Side-chain swaps on a minibinder for an Aeromicrobium polyketide cyclase

The starting design is an 84-residue minibinder that lays helices 1 and 3 against its target, an Aeromicrobium polyketide cyclase / dehydrase and lipid transport protein. All structures here are modeled, so every effect on binding is a prediction, not a measurement.

Target: MWSRPYFLRSRWVLPVGRGELWDALLSQLESGDPLPWWGSVRAVGTTPDTIDLRADTGLGYRLRFTVSDLELARPDHLTFSADGDLRGRAVVRFVPAARSATILLIEWDVVATRVWMRSVDPLARPIFVVSHAVLMRRGERRLAAWLEGGDLRTPRRLGRWLRNLSVGSRGA

Starting design: DEELREEILDLYEAFLDDLEDLWRDYVRRPRDFDDLRREAEEKYREYLREMRRKGADEQDEGILRFFYEAKLAFYEEKARRRRQ

In silico complex, binder last:
């Protein structure tokens, strides 16, 4: 088996403080609708212990994998395992950048398990790396927009949660 | 070198965004798919020229060509299905 791992790193700059970002993202898990802002990456099933994800690459194929073993160290980092079309582990670190800004450092250590993705074609690996980078850059833009008011796709329930969080007890 | 890599990634992202905008416009205002194909080729050549100006190598150009060809094939199939 020649599946060489991919070490994929992304850096997202987001316009909210670390605690607020953590709570916003983790409340999605509690509501059973994680990642509602991404579009091209969607949760297609959840259990108490797992999240099934589908990533639409826009290149005519989809990646499906299951997230498990979620370990949380609020508000600093979280880690999880992936299995399916991607197999391995990921770490997401929440680094404060300013009072109202956070840097997410997202690292994946995975193998791609689809037969064509293990091709000896010299372009197969760099195509995957670049495709991932684009998907992640789009995720950064979508999350930032969602946090600033969700002018495109803020779920009604989550949007109300964000308003309540920022006001506290409704202007008391 | 890191700066070059980031600039090339910006070009890939912008290129794919531009193609998706062309497709979105096609869906909203249907026209001859050959018009979409021609516009996509113009975008591809524009980005290829910009990549070369920045010092991209053959691999970078090959990835851009793959994205162009894959996206165009994907849109052509979607357009065919919409007419059925």

On binder helix 1, E6, D10, E13, D17 and E20 form salt bridges to a target patch of R137, R138 and R141. On helix 3, Q59, I63, F66 and F67 cover target P126, I127 and V130, while binder K71 and F74 meet the target's G58–G60 loop. Swaps always name binder residues, and each round is built on and compared with the working design, the best so far.

Round 1. What do L9I, E13K, D17N and F74T do?

Prediction: Affinity is far lower, and no reliable pose emerges. Binder E13 and D17 normally pair with the target's arginines, so reversing one charge and removing the other is a likely cause.

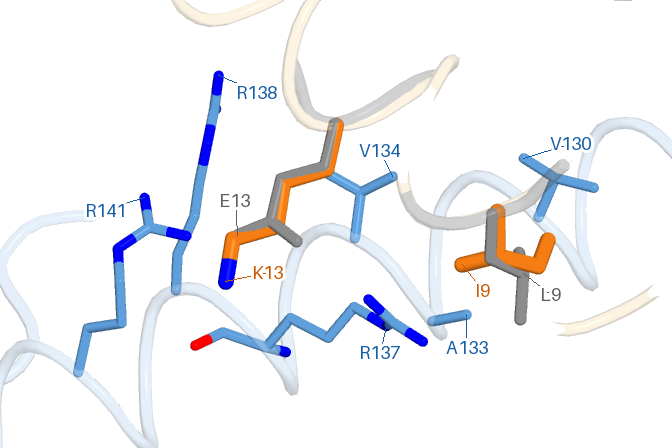
E13K and L9I, with old side chains gray and new ones orange, beside target A133, V134, R137 and R141 in blue. Throughout, dashed lines are the polar contacts of just the one model drawn; the text goes by what most predictions agree on, which may be fewer bonds.

Round 2. How do Y12E, E13Q, D17H and E20T fare?

Prediction: The set is highly damaging, leaving the binder's placement uncertain. It removes acids that face the target's arginines and puts a charge where Y12 covers target V130, both plausible costs.

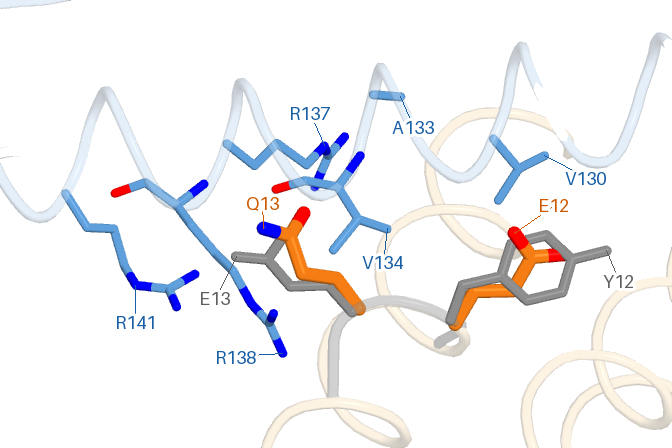
E13Q and Y12E near target V130, V134, R137 and R141.

Round 3. What follows from D10N with F67V?

Prediction: This is a much poorer binder, with no dependable pose. Asparagine cannot keep D10's salt bridge to target R137, and valine probably cannot span target L59 and V130 as F67 does.

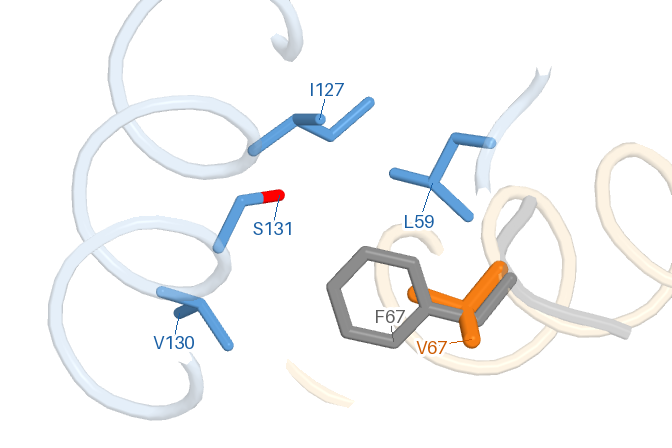
F67V among target L59, I127, V130 and S131.

Round 4. What about L16W, I63M, F66M and K71L?

Prediction: The combination is strongly unfavorable. Where L16 only grazes the target, tryptophan nestles against target L59, V130, S131 and V134 and hydrogen-bonds to the T57 backbone. But the binder shifts, both methionines miss target I127, and leucine loses K71's hydrogen bond to the target G58 backbone. A bulky side chain may gain contacts at its neighbors' expense.

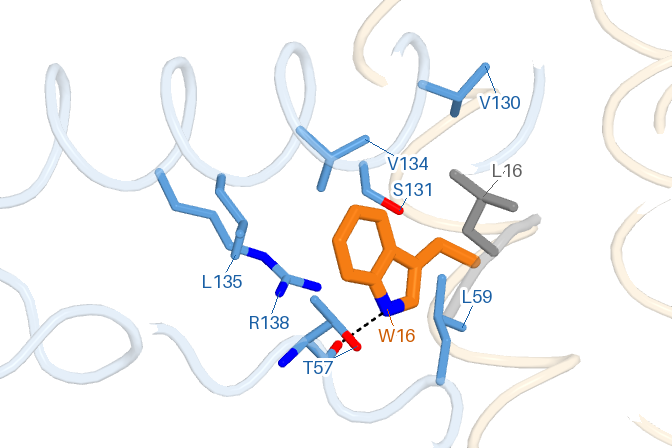
L16W beside target T57, L59, V130, S131 and V134.

Round 5. How do L9M, E13K, L16A and F67S affect binding?

Prediction: Affinity is much lower, and the binder cannot be placed reliably. Lysine may repel the arginines that E13 attracts, while serine removes the ring covering target L59 and V130.

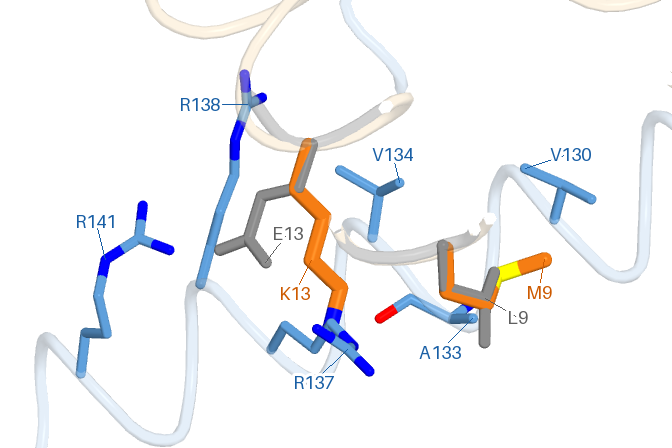
E13K and L9M near target A133, V134, R137 and R141.

Round 6. What happens with E13H and E20F?

Prediction: The pair is very damaging. In a shifted pose, histidine hydrogen-bonds to target R141 in place of E13's salt bridges. Phenylalanine gives up E20's bridge to target R138 and finds no lasting partner. Lost charge pairing probably explains the drop.

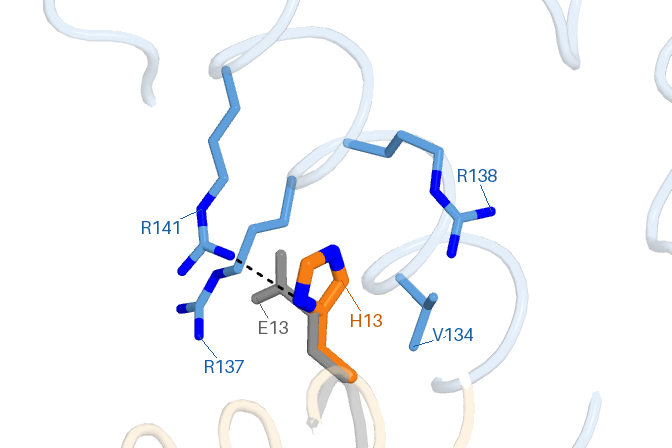
E13H beside target V134, R137, R138 and R141.

Round 7. What comes of Y12E, D17E, E20L and F67E?

Prediction: The result is a far poorer binder whose pose is unresolved. Acids replace the rings that flank target V130, and burying charge against that nonpolar surface is likely costly.

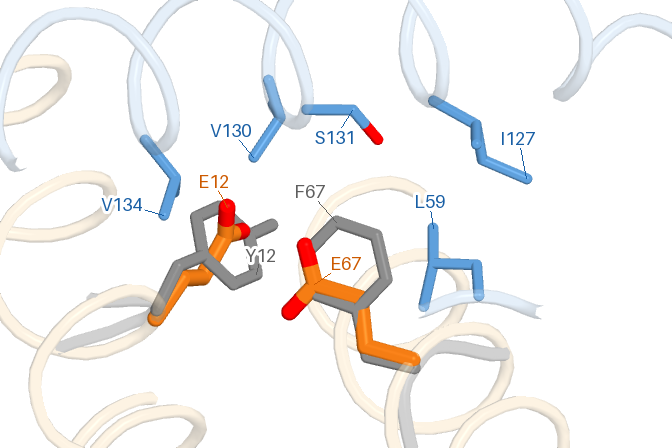
F67E and Y12E near target L59, I127 and V130.

Round 8. How does the design take Y12M, E13M, E20Q and G62Y?

Prediction: These swaps are highly unfavorable. The new tyrosine reaches target L123 and I127, but the binder moves and its I63 leaves target I127. Binder M12 only brushes target V130, and the salt bridges from E13 and E20 disappear. The added packing apparently cannot cover these losses.

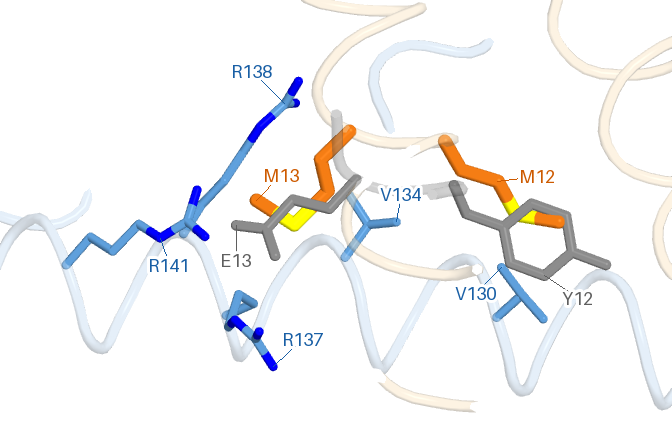
E13M and Y12M beside target V130, V134 and R137.

Round 9. What do L16S and F66K bring?

Prediction: Affinity is far lower, with no trustworthy pose. L16 has little target contact to lose, so suspicion falls on the charge replacing F66 against target I127, though neither swap is tested alone.

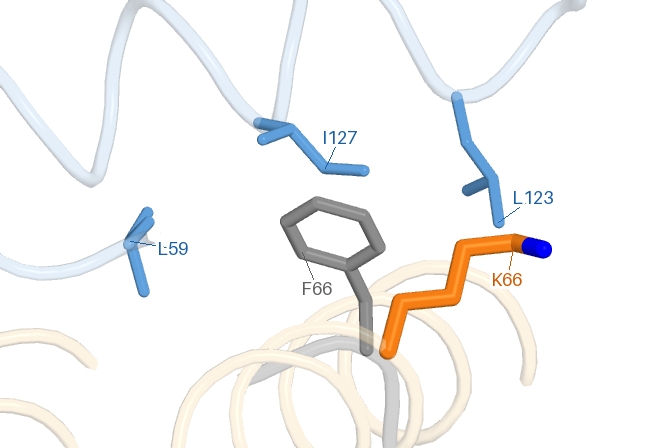
F66K near target L59, L123 and I127.

Round 10. What is the effect of E6Q, D10S, I63V and F67G?

Prediction: The set is unfavorable. Binder Q6 and S10 hold target R137 by hydrogen bonds instead of salt bridges, and V63 keeps I63's partners as the pose shifts. Glycine loses F67's contact with target V130 and scarcely reaches L59, a plausible source of the decline.

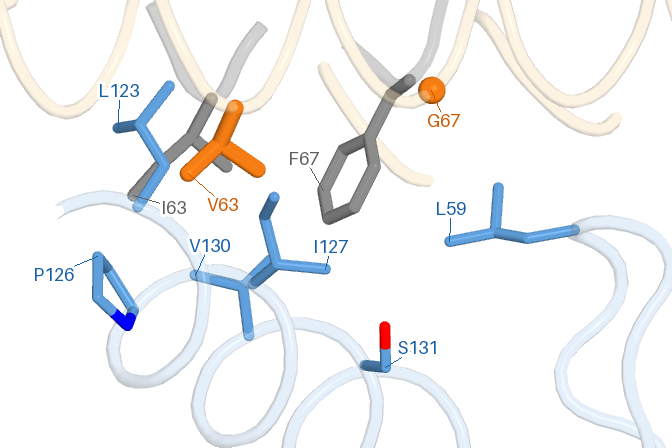
I63V and F67G among target L59, P126, I127 and V130.

Round 11. How do E20M and K71Q compare?

Prediction: They make a poorer binder. Glutamine preserves K71's hydrogen bond to the target G58 backbone, though not its packing there. Methionine abandons the salt bridge to target R138, which may be the greater loss.

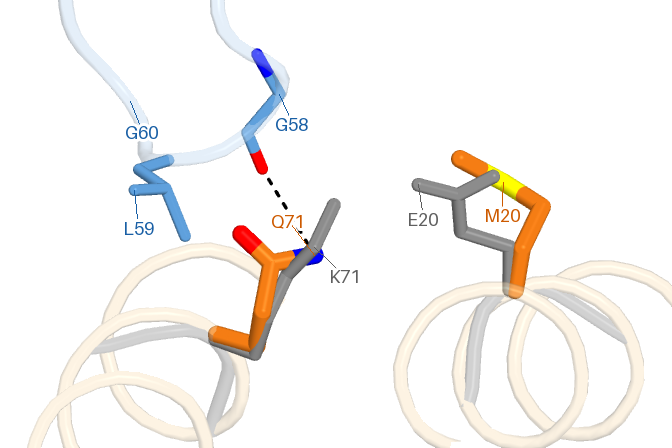
K71Q and E20M, shown with target G58, L59 and G60.

Round 12. What happens with R28E and I63V?

Prediction: The pair is advantageous, and both swaps enter the working design. Valine, like isoleucine, rests against target P126, I127 and V130, while the pose shifts and binder F74 leaves target G60. Position 28 has no persistent contact before or after, so the contacts do not explain the gain. A more negative binder may suit this arginine-rich site.

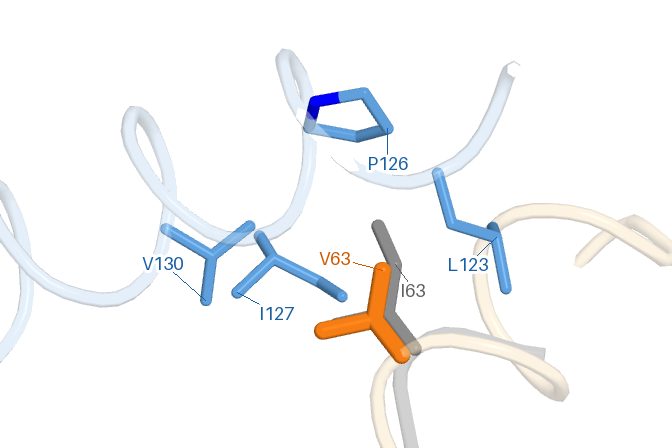
I63V beside target L123, P126, I127 and V130.

Round 13. What about E6D, L16Y, Q59L and K71R?

Prediction: Affinity is much lower. The shorter D6 hardly reaches target R137. Binder L16, by now against target V134, becomes a tyrosine touching target G58 and R138, and binder position 59 slides from target P126 to P122. Arginine keeps K71's backbone bond, but the shifted binder loses E20's bridge to target R138, so weakened charge pairing may again be responsible.

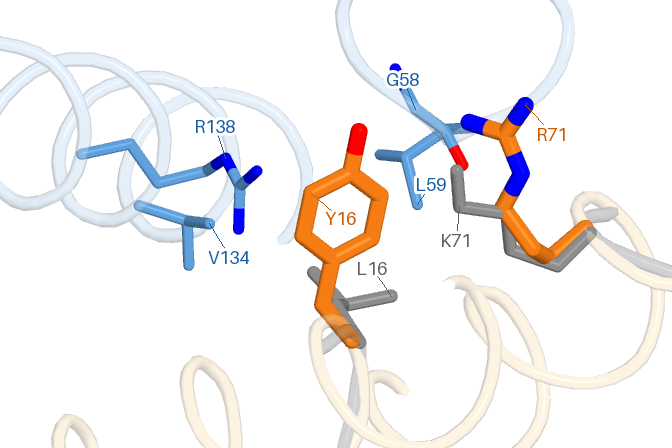
K71R and L16Y near target G58, L59, V134 and R138.

Round 14. How do E6R and E13R fare?

Prediction: They are severely damaging, and no convincing pose remains. Both original acids pair with target R137, so arginines here probably turn attraction into repulsion.

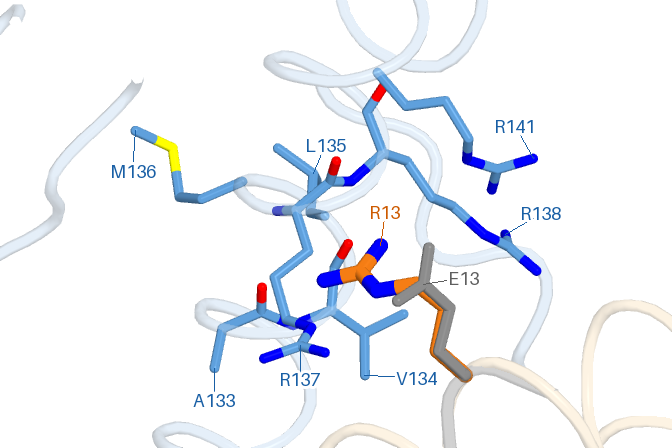
E13R beside target V134, R137, R138 and R141.

Round 15. What follows from Y12L with F66Y?

Prediction: This is a far poorer binder. Leucine still touches target V130, and tyrosine keeps target I127 while adding a hydrogen bond to the target L59 backbone. These contacts leave the large drop unexplained.

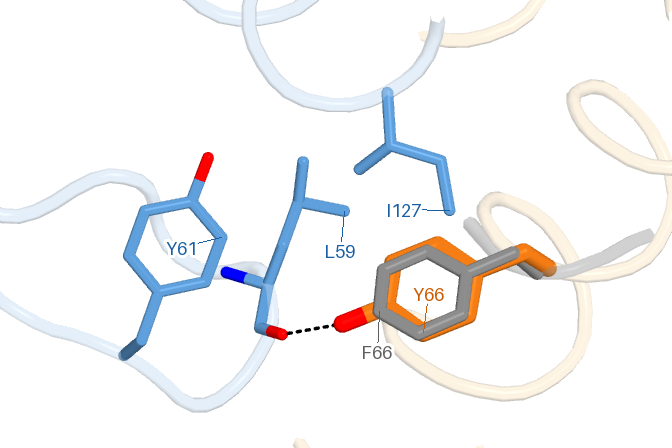
F66Y among target L59, Y61 and I127.

Round 16. What do E13Y and F67Y do?

Prediction: The pair is strongly unfavorable. Binder Y13 lies along the target's arginines and hydrogen-bonds to R141, while Y67 keeps F67's packing and adds hydrogen bonds to target I127 and S131. However, E13's salt bridges vanish, as does D17's bridge to target R138. The new bonds seem an inadequate substitute.

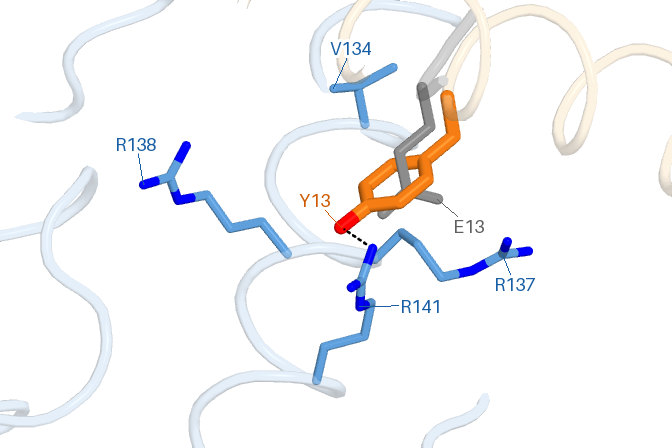
E13Y beside target V134, R137, R138 and R141.

Round 17. What comes of L4K, D10S, Q59T and F74L?

Prediction: Affinity is higher, and all four swaps join the working design. Serine trades D10's salt bridge for a hydrogen bond to target R137, threonine keeps Q59's contact with target P126, and leucine only skims target G58, where F74 had settled. Position 4 has no stable target contact either way. Binder F67 gains contact with target S131, which may help, but no single swap can take the credit.

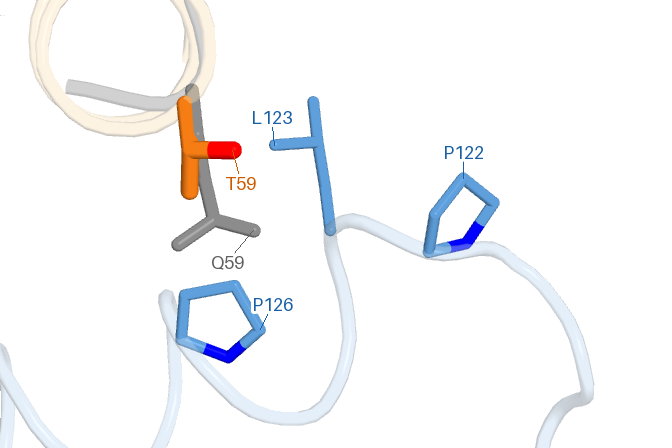
Q59T near target P122, L123 and P126.

The best design overall carries L4K, D10S, R28E, Q59T, I63V and F74L. It is a better predicted binder than the start, with a confidently modeled interface.

Final design: DEEKREEILSLYEAFLDDLEDLWRDYVERPRDFDDLRREAEEKYREYLREMRRKGADETDEGVLRFFYEAKLALYEEKARRRRQ

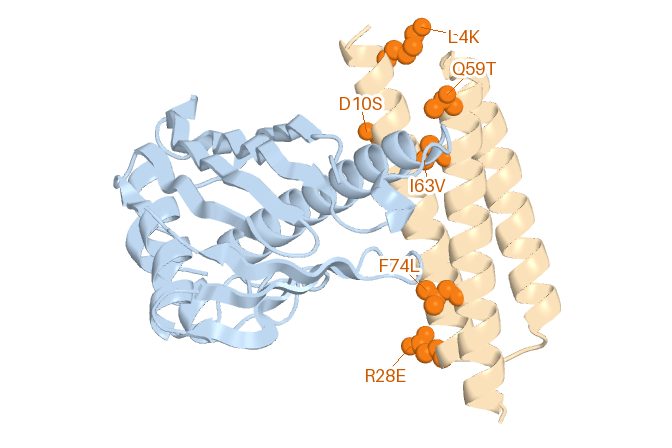
The final complex, with the target pale blue, the binder pale orange and side chains that differ from the start as orange spheres.

The predictions favor acids at binder positions 6, 13, 17 and 20, facing target R137, R138 and R141, while position 10 can be a small hydrogen-bonding residue. They favor hydrophobic packing beside those acids: L9, Y12 and L16 over target A133, V130 and V134, valine at 63, and phenylalanines at 66 and 67 over target I127, L59 and V130. At the edges, binder T59 meets target P126, and K71 bonds to the target G58 backbone.

Because the swaps come in groups, each preference is an inference. The predictions argue against neutralizing or reversing E13, putting charge on the nonpolar patch, shrinking F67, and adding bulk or hydrogen bonds at the expense of the central salt bridges.